The starting design was an antibody Fv, a pair of heavy and light variable domains, set against a largely helical face of the bromodomain of BAZ1A (UniProt Q9NRL2). All structures and binding outcomes described here were computed, and none was measured in an assay.

Target sequence: GGVHELSAFEQLVVELVRHDDSWPFLKLVSKIQVPDYYDIIKKPIALNIIREKVNKCEYKLASEFIDDIELMFSNCFEYNPRNTSEAKAGTRLQAFFHIQAQKL

Starting design: VH: QVQLQESGPGLVKPSQTLSLTCTVSGGSIDYGYTWHWIRQHPGKGLEWIGSIYYSGRTEYNPSLKSLVTISADTSKNQFSLKLSSVTAADTAVYYCARGPYTSDHYYMDVWGQGTTVTVSS VL: DIQMTQSPSSVSASVGDRVTITCKASQSISSYVAWYQQKPGKAPEPLIYSASYLYSGVPSRFSGSGSGTDFTLTISSLQPEDFATYYCQQADSFPLTFGQGTKLEIK

Folding the sequences together gives this model.
């Protein structure tokens, strides 16, 4: 716990944001541009929100941080068919995350 | 840390409905995971029964599909298995498990301790 | 349904030995295999996902390899706590299916 864990969460979020496949996950999906998204996805989340929660020290456990990132990917897979660019990007970024999360 | 614990009756009579509950602690079942039921027959390997996604969607083993129902209660942070019309062949250790939701491939990264169910008159 | 066939069904080995367990899928599953360790009276514990990636806390003496239909789990230097039954699982498609297990016993 403590300061070392918060630094690790920030480092991991930065690595996710820097990844080429982060583009579907940077900000919340626009309801105007994708009107049915929020009918299907009940707990929306994105990297900018996760990063803000890290900055505000809102994660008390590593598992809470991991859960938010997994939710971000799960929302992508729930909304997007597997052959879409979004789902493919999500698959690659999630695989990267699973490797990086072992360092936590 | 997330932990899973199975509960339910250890003895069930033939033709009755087997009902088990998995209680999740240290995490929430409506976060982005897939939740599984797996059983292990005496002296045999593992058999996947079915899964429920965080969204409530379900997948069932086709060999059990007409007999199995998996459901979730987010207010209690639990998901449950019901298996109807049981026979002695349903005697097994029943496990609940969790895995990350991925596009098309599922691994079980956390398991409950298991609960023994005997189907006997 | 994708059938997973493990071999051998049992192996007797000594502490320090290198042990290899194989798993064959009835059709290609890319790299989508997991391995689990189960000790008597206990739940299975995850070892490996995606053929070759170790879960956190799994000793580095465990390794996995393979793609397509043929997969291996290797223990490079067997320790006393490694005597258990090992299962592979195909994770490619529903219904999810497991190998029949390989029992690793002390010689």
């Amino acid at each position: 716990g403590g300061v070392h864990e918060l630094s690790a969460f920030e480092q991991l979020v930065v690595e996710l944001v820097r990844h080429d496949d982060s583009w579907p996950f940077l900000k919340l999906v626009s309801k105007i541009q994708v009107p049915d998204y929020y009918d299907i996805i009940k707990k929306p989340i994105a990297l900018n929100i996760i990063r803000e929660k890290v900055n505000k020290c809102e994660y008390k456990l590593a598992s809470e941080f991991i859960d938010d990132i997994e939710l971000m990917f799960s929302n992508c897979f729930e909304y997007n068919p597997r052959n879409t660019s979004e789902a493919k990007a999500g698959t690659r970024l999630q695989a990267f995350f699973h490797i990086q999360a072992q360092k936590l | 840390q997330v932990q899973l614990q199975e509960s339910g009756p250890g003895l069930v009579k033939p033709s009755q409905t087997l009902s088990l509950t998995c209680t999740v602690s240290g995490g929430s079942i409506d976060y982005g995971y897939t939740w599984h039921w797996i059983r292990q027959h005496p002296g045999k390997g593992l058999e996947w029964i079915g899964s429920i996604y965080y969204s409530g969607r379900t997948e069932y083993n086709p060999s059990l599909k007409s007999l199995v129902t998996i459901s979730a209660d987010t207010s209690k942070n639990q998901f449950s298995l019901k298996l109807s019309s049981v026979t002695a062949a349903d005697t097994a250790v029943y496990y609940c498990a969790r895995g990350p939701y991925t596009s098309d491939h599922y691994y079980m990264d956390v398991w409950g301790q298991g609960t023994t169910v005997t189907v006997s008159s | 349904d994708i059938q997973m066939t493990q071999s051998p069904s049992s192996v007797s080995a000594s502490v320090g030995d290198r042990v290899t367990i194989t798993c064959k899928a009835s059709q290609s599953i890319s790299s989508y295999v997991a391995w689990y360790q189960q000790k008597p009276g206990k739940a299975p514990e995850p070892l490996i996902y995606s053929a070759s990636y170790l879960y956190s806390g799994v000793p580095s003496r465990f390794s996995g390899s393979g793609s397509g239909t043929d997969f291996t789990l290797t223990i490079s230097s067997l320790q006393p706590e490694d005597f258990a039954t090992y299962y592979c699982q195909q994770a490619d498609s529903f219904p999810l299916t497991f190998g029949q297990g390989t029992k690793l016993e002390i010689k």

Binder residues carry the prefix H: for the heavy chain or L: for the light chain, and target residues have no prefix. Numbering runs sequentially along each chain and follows no antibody scheme.

The heavy chain made most of the interface. In CDR-H1, H:D30 formed a salt bridge with K43, while H:Y31 and H:Y33 covered a patch including D67, D68, E70 and L71. In CDR-H2, H:Y54 lay across L71, S74 and E78, and H:S55 and H:R57 gave E78 a hydrogen bond and a salt bridge. CDR-H3 placed H:Y101 against S74, F77 and E78, and H:P100 against H98. The light chain reached Q102 through H:bond partners L:Y49 and the backbone of L:L54.

The first mutant, H:T102L, was predicted to bind the target far worse than the starting design. The threonine, in CDR-H3, had only grazed F77 and Q94, yet with leucine the binder could not be placed reliably. A small, polar, β-branched residue may have helped to shape the loop, or leucine may have been too bulky, but the contacts did not settle the matter. The starting design remained the incumbent, the best design so far.

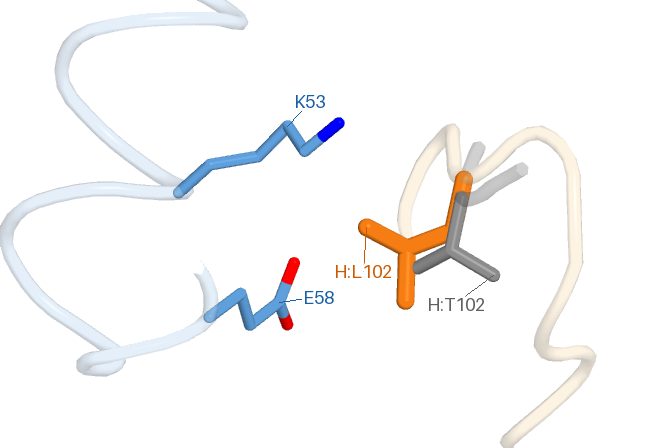
H:T102L near K53 and E58, with the old binder laid onto the new pose, the old side chain in gray, the new one in orange and target residues in blue. The close-ups each come from a single predicted structure, whose polar contacts are dashed; only those that persist from model to model count as bonds in the text.

The next mutant paired H:G27H with H:S103T, and the model estimated that binding hardly changed. In CDR-H1, the glycine had merely brushed D67, whereas histidine rested against it and formed a hydrogen bond. In CDR-H3, threonine kept the serine's contact with F77 and added a hydrogen bond to T91. These gains may have been offset nearby, where H:Y31 lost its packing against K43 and H:Y33 its packing against D67. Neither swap was kept.

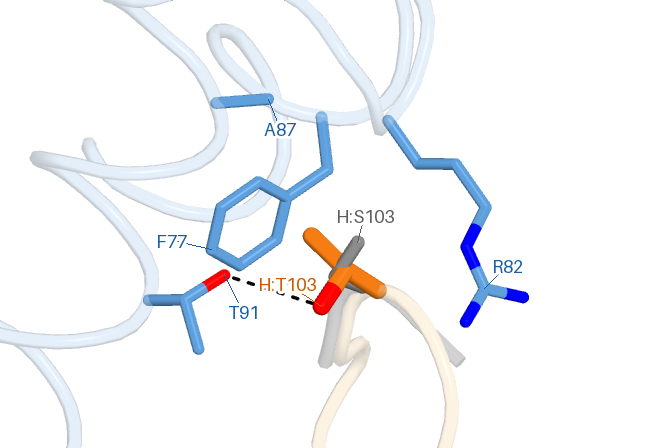
H:S103T with target residues F77, R82, A87 and T91.

When H:S28N and L:D92N were modeled together, the complex was essentially unaffected. The positions lay in CDR-H1 and CDR-L3, and neither held a lasting contact with the target before or after. Exchanging polar residues away from the contact surface probably gave the target little to respond to, and the incumbent stood.

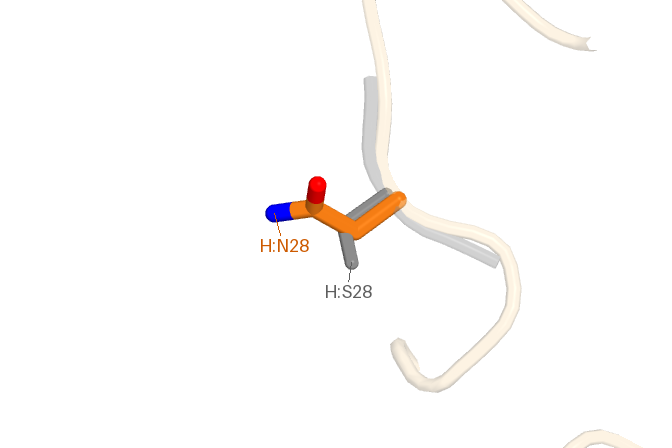
H:S28N, with no target residue near enough to be drawn.

For the mutant carrying H:G27H and L:Y32H, predicted binding was stronger than the incumbent's. H:H27 again lay against D67 and hydrogen-bonded to it, as suits an imidazole ring, which can donate a bond to a carboxylate that glycine has no side chain to reach. Along the same loop, the backbone hydrogen bond to S74 passed from H:G32 to H:Y33, and H:Y31 stopped packing against D67. In CDR-L1, neither L:Y32 nor L:H32 steadily touched the target.

The new D67 contact was the most visible explanation, but it had also appeared alongside H:S103T without benefit, and neither histidine was tested alone. The gain therefore belonged to the pair, and both swaps entered the new incumbent.

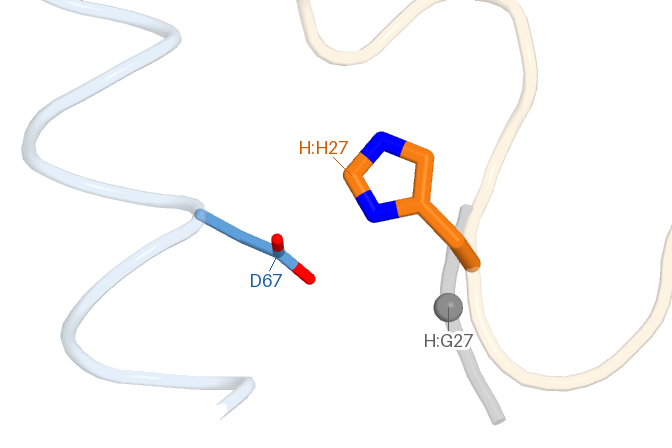
H:G27H with target residue D67.

For H:S103T alone, the computed change in binding was negligible. In this incumbent the serine already touched F77 and hydrogen-bonded to T91, and threonine did the same. New hydrogen bonds to R82, from the threonine's backbone and from H:Y106, brought no clear advantage. The two hydroxyl side chains seemed to do much the same job, and serine stayed.

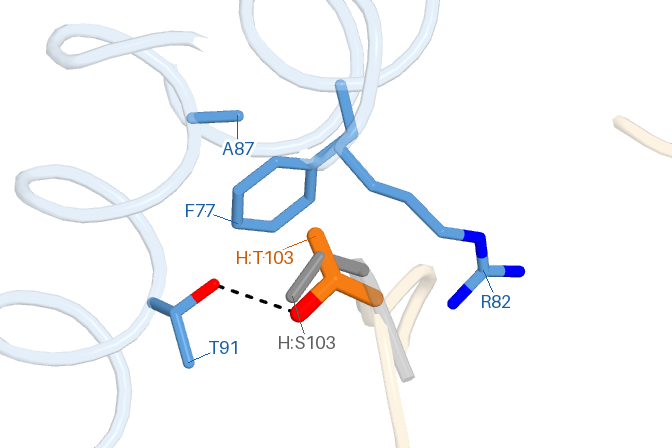
H:S103T shown among F77, R82, A87 and T91 of the target.

L:D92N on its own was predicted to make the antibody bind much as before. The swap removed a negative charge from CDR-L3, but neither the acid nor the amide settled against the target. Elsewhere H:D104 came to rest on R82, to no evident effect. The swap was set aside.

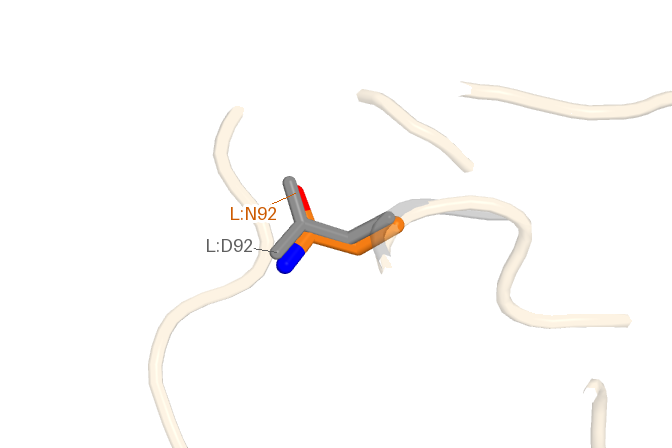
L:D92N, with no target residue within drawing distance.

The model estimated that H:S103V boosted binding slightly. Valine gave up the serine's hydrogen bond to T91, kept the contact with F77 and also packed against R82. Its branched hydrocarbon plausibly suited an aromatic ring and the aliphatic stem of an arginine well enough to repay the lost bond. This mutant became the incumbent.

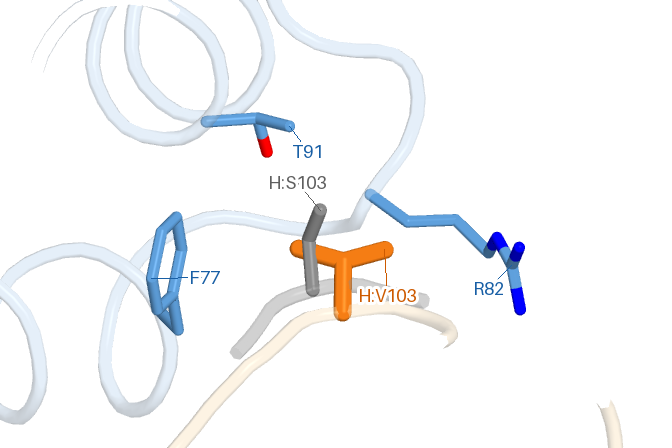
H:S103V with target residues F77, R82 and T91.

When H:H105N was modeled, the complex was about as stable as before. The CDR-H3 histidine had only skimmed T91 and Q94, and the smaller asparagine made no persistent contact, so there was probably little to lose. H:Y107 gained packing against H98, while L:Y49 gained packing against Q102 and a hydrogen bond to the backbone of I99. These additions gave no net advantage, and the incumbent was retained.

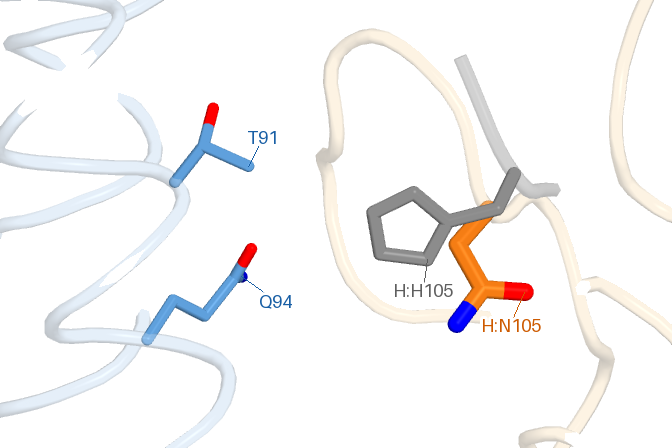
H:H105N with target residues T91 and Q94.

L:D92N was then assessed in the valine-bearing incumbent, and predicted binding was on par with that design. Once more, neither aspartate nor asparagine engaged the target, consistent with a charge that mattered little by itself. The swap was not carried forward.

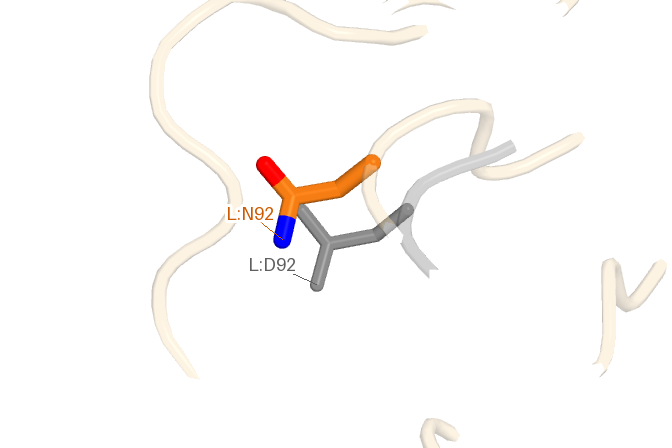
The L:D92N site, where no target residue is close enough to appear.

For H:S55H combined with L:Y49N, the computed change in binding was a large decrease. In CDR-H2, histidine still lay against E78 but lacked the serine's hydrogen bond to it. Its neighbor H:Y54 picked up a bond to E78, while losing its packing against L71 and its bond to the backbone of N75. In the light-chain framework, the tyrosine had rested on H98 and hydrogen-bonded to Q102, and the shorter asparagine did neither.

H:Q1 gained a bond to S63, and the backbone bond to S74 returned from H:Y33 to H:G32, but these shifts evidently did not compensate. Because two separate patches were disturbed at once, the loss could not be assigned to either swap. Both were discarded.

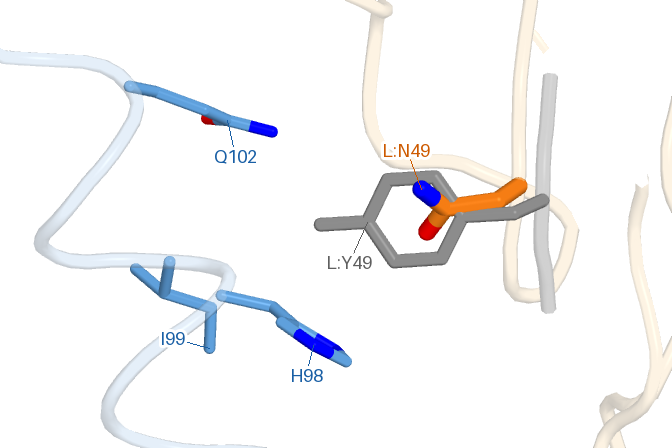
L:Y49N with target residues H98, I99 and Q102.

Together, H:H105N and L:D92N were predicted to make the antibody bind slightly better. The histidine's faint contacts with T91 and Q94 disappeared, and neither asparagine held on to the target. Q102 exchanged its hydrogen bonds with L:Y49 and the backbone of L:L54 for one with the backbone of L:S56. Each swap had been neutral alone on this same incumbent, and the contacts did not explain their small joint gain. The double mutant became the incumbent.

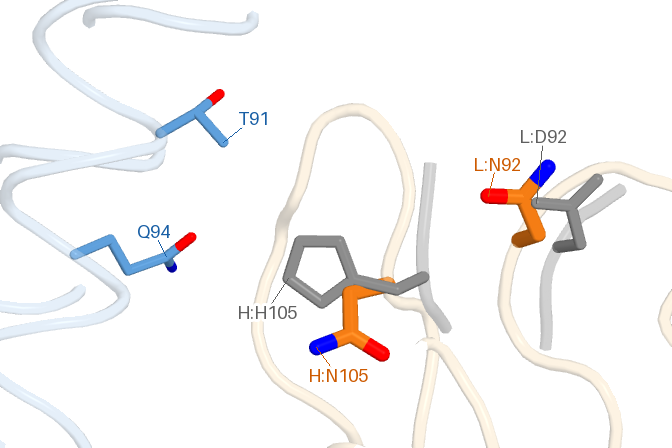
H:H105N and L:D92N, with target residues T91 and Q94.

The model estimated that L:Y53S left binding about the same. The CDR-L2 tyrosine had leaned on I99, a contact that serine did not maintain. Elsewhere, H:V103 gained packing against T91 and L:Y49 regained its bond to Q102, while H:Y31 lost its packing against D68 and H:Y54 its bond to the backbone of S74. The I99 contact thus appeared dispensable, or at least readily offset. The incumbent kept its tyrosine.

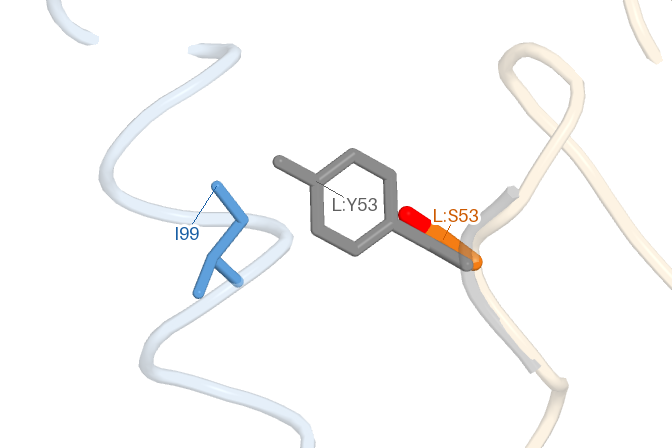
L:Y53S with target residue I99.

When H:G32L, H:Y33N and L:Y49H were modeled together, the complex was greatly destabilized. No dependable pose emerged, so only the old contacts could be interpreted. H:Y33 had lain against D67 and E70, hydrogen-bonding to D67 and, through its backbone, to S74. H:G32 had sat at the edge of L71 and S74, where there may have been no room for leucine. L:Y49 had covered H98 and Q102 and bonded to the backbone of H98. Any of the three swaps could have contributed, and none was kept.

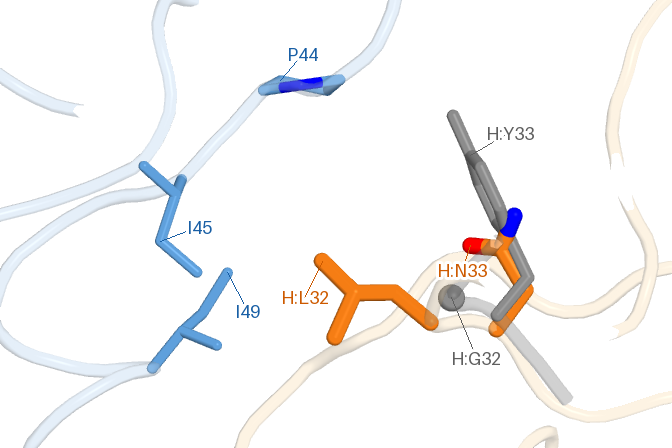
H:Y33N and H:G32L near target residues P44, I45 and I49, with the old binder laid onto the new pose.

For the H:V103T mutant, predicted binding was on par with the incumbent's. Threonine, close to valine in shape, preserved the packing against F77 and R82. It gained a hydrogen bond to T91 but lacked the valine's backbone bond to R82. Farther away, H:Y54 lost its bond to the backbone of S74, and the light-chain contacts around Q102 were reshuffled. The exchanges apparently balanced, and valine stayed.

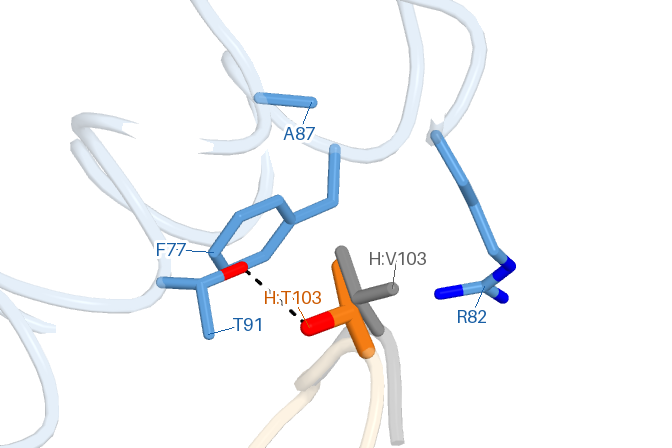
H:V103T with target residues F77, R82, A87 and T91.

The best design overall carried H:G27H, H:S103V, H:H105N, L:Y32H and L:D92N. It was predicted to bind far better than the starting design, and its interface was modeled with confidence.

Final design: VH: QVQLQESGPGLVKPSQTLSLTCTVSGHSIDYGYTWHWIRQHPGKGLEWIGSIYYSGRTEYNPSLKSLVTISADTSKNQFSLKLSSVTAADTAVYYCARGPYTVDNYYMDVWGQGTTVTVSS VL: DIQMTQSPSSVSASVGDRVTITCKASQSISSHVAWYQQKPGKAPEPLIYSASYLYSGVPSRFSGSGSGTDFTLTISSLQPEDFATYYCQQANSFPLTFGQGTKLEIK

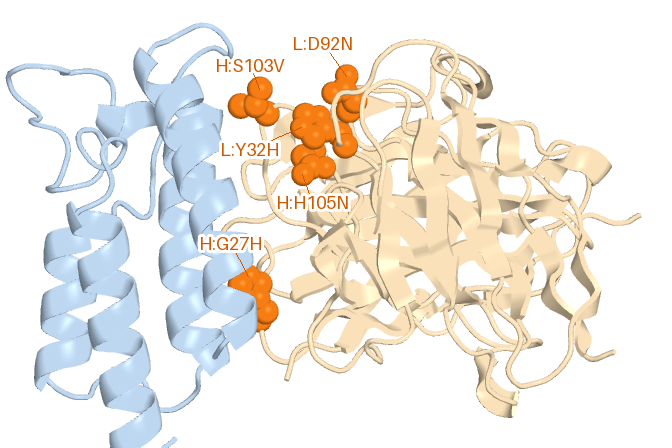
The whole final complex, with the target in pale blue, the binder in pale orange and the side chains that differ from the start as orange spheres.

Against this target, the predictions favored tyrosines that lay along the helices and hydrogen-bonded to their polar groups: H:Y31 at D68, H:Y33 at D67, H:Y54 at S74 and N75, H:Y101 at E78, and L:Y49 at H98. Complementary charges flanked them, with H:D30 opposite K43 and H:R57 opposite E78, which also accepted a bond from the small H:S55. Most of these positions were never varied, so their importance was inferred from their contacts. Histidine at H:27 gave D67 another partner, although its predicted benefit appeared only together with L:Y32H.

Beside F77 and R82, the predictions favored a compact side chain at H:103, with valine slightly ahead of serine and threonine not clearly different from either. L:Y53 tolerated serine, and asparagines at H:105 and L:92 helped only slightly and only as a pair. The changes to avoid, by the same predictions, were leucine in place of H:T102, the combination of H:S55H with L:Y49N, and the combination of H:G32L, H:Y33N and L:Y49H.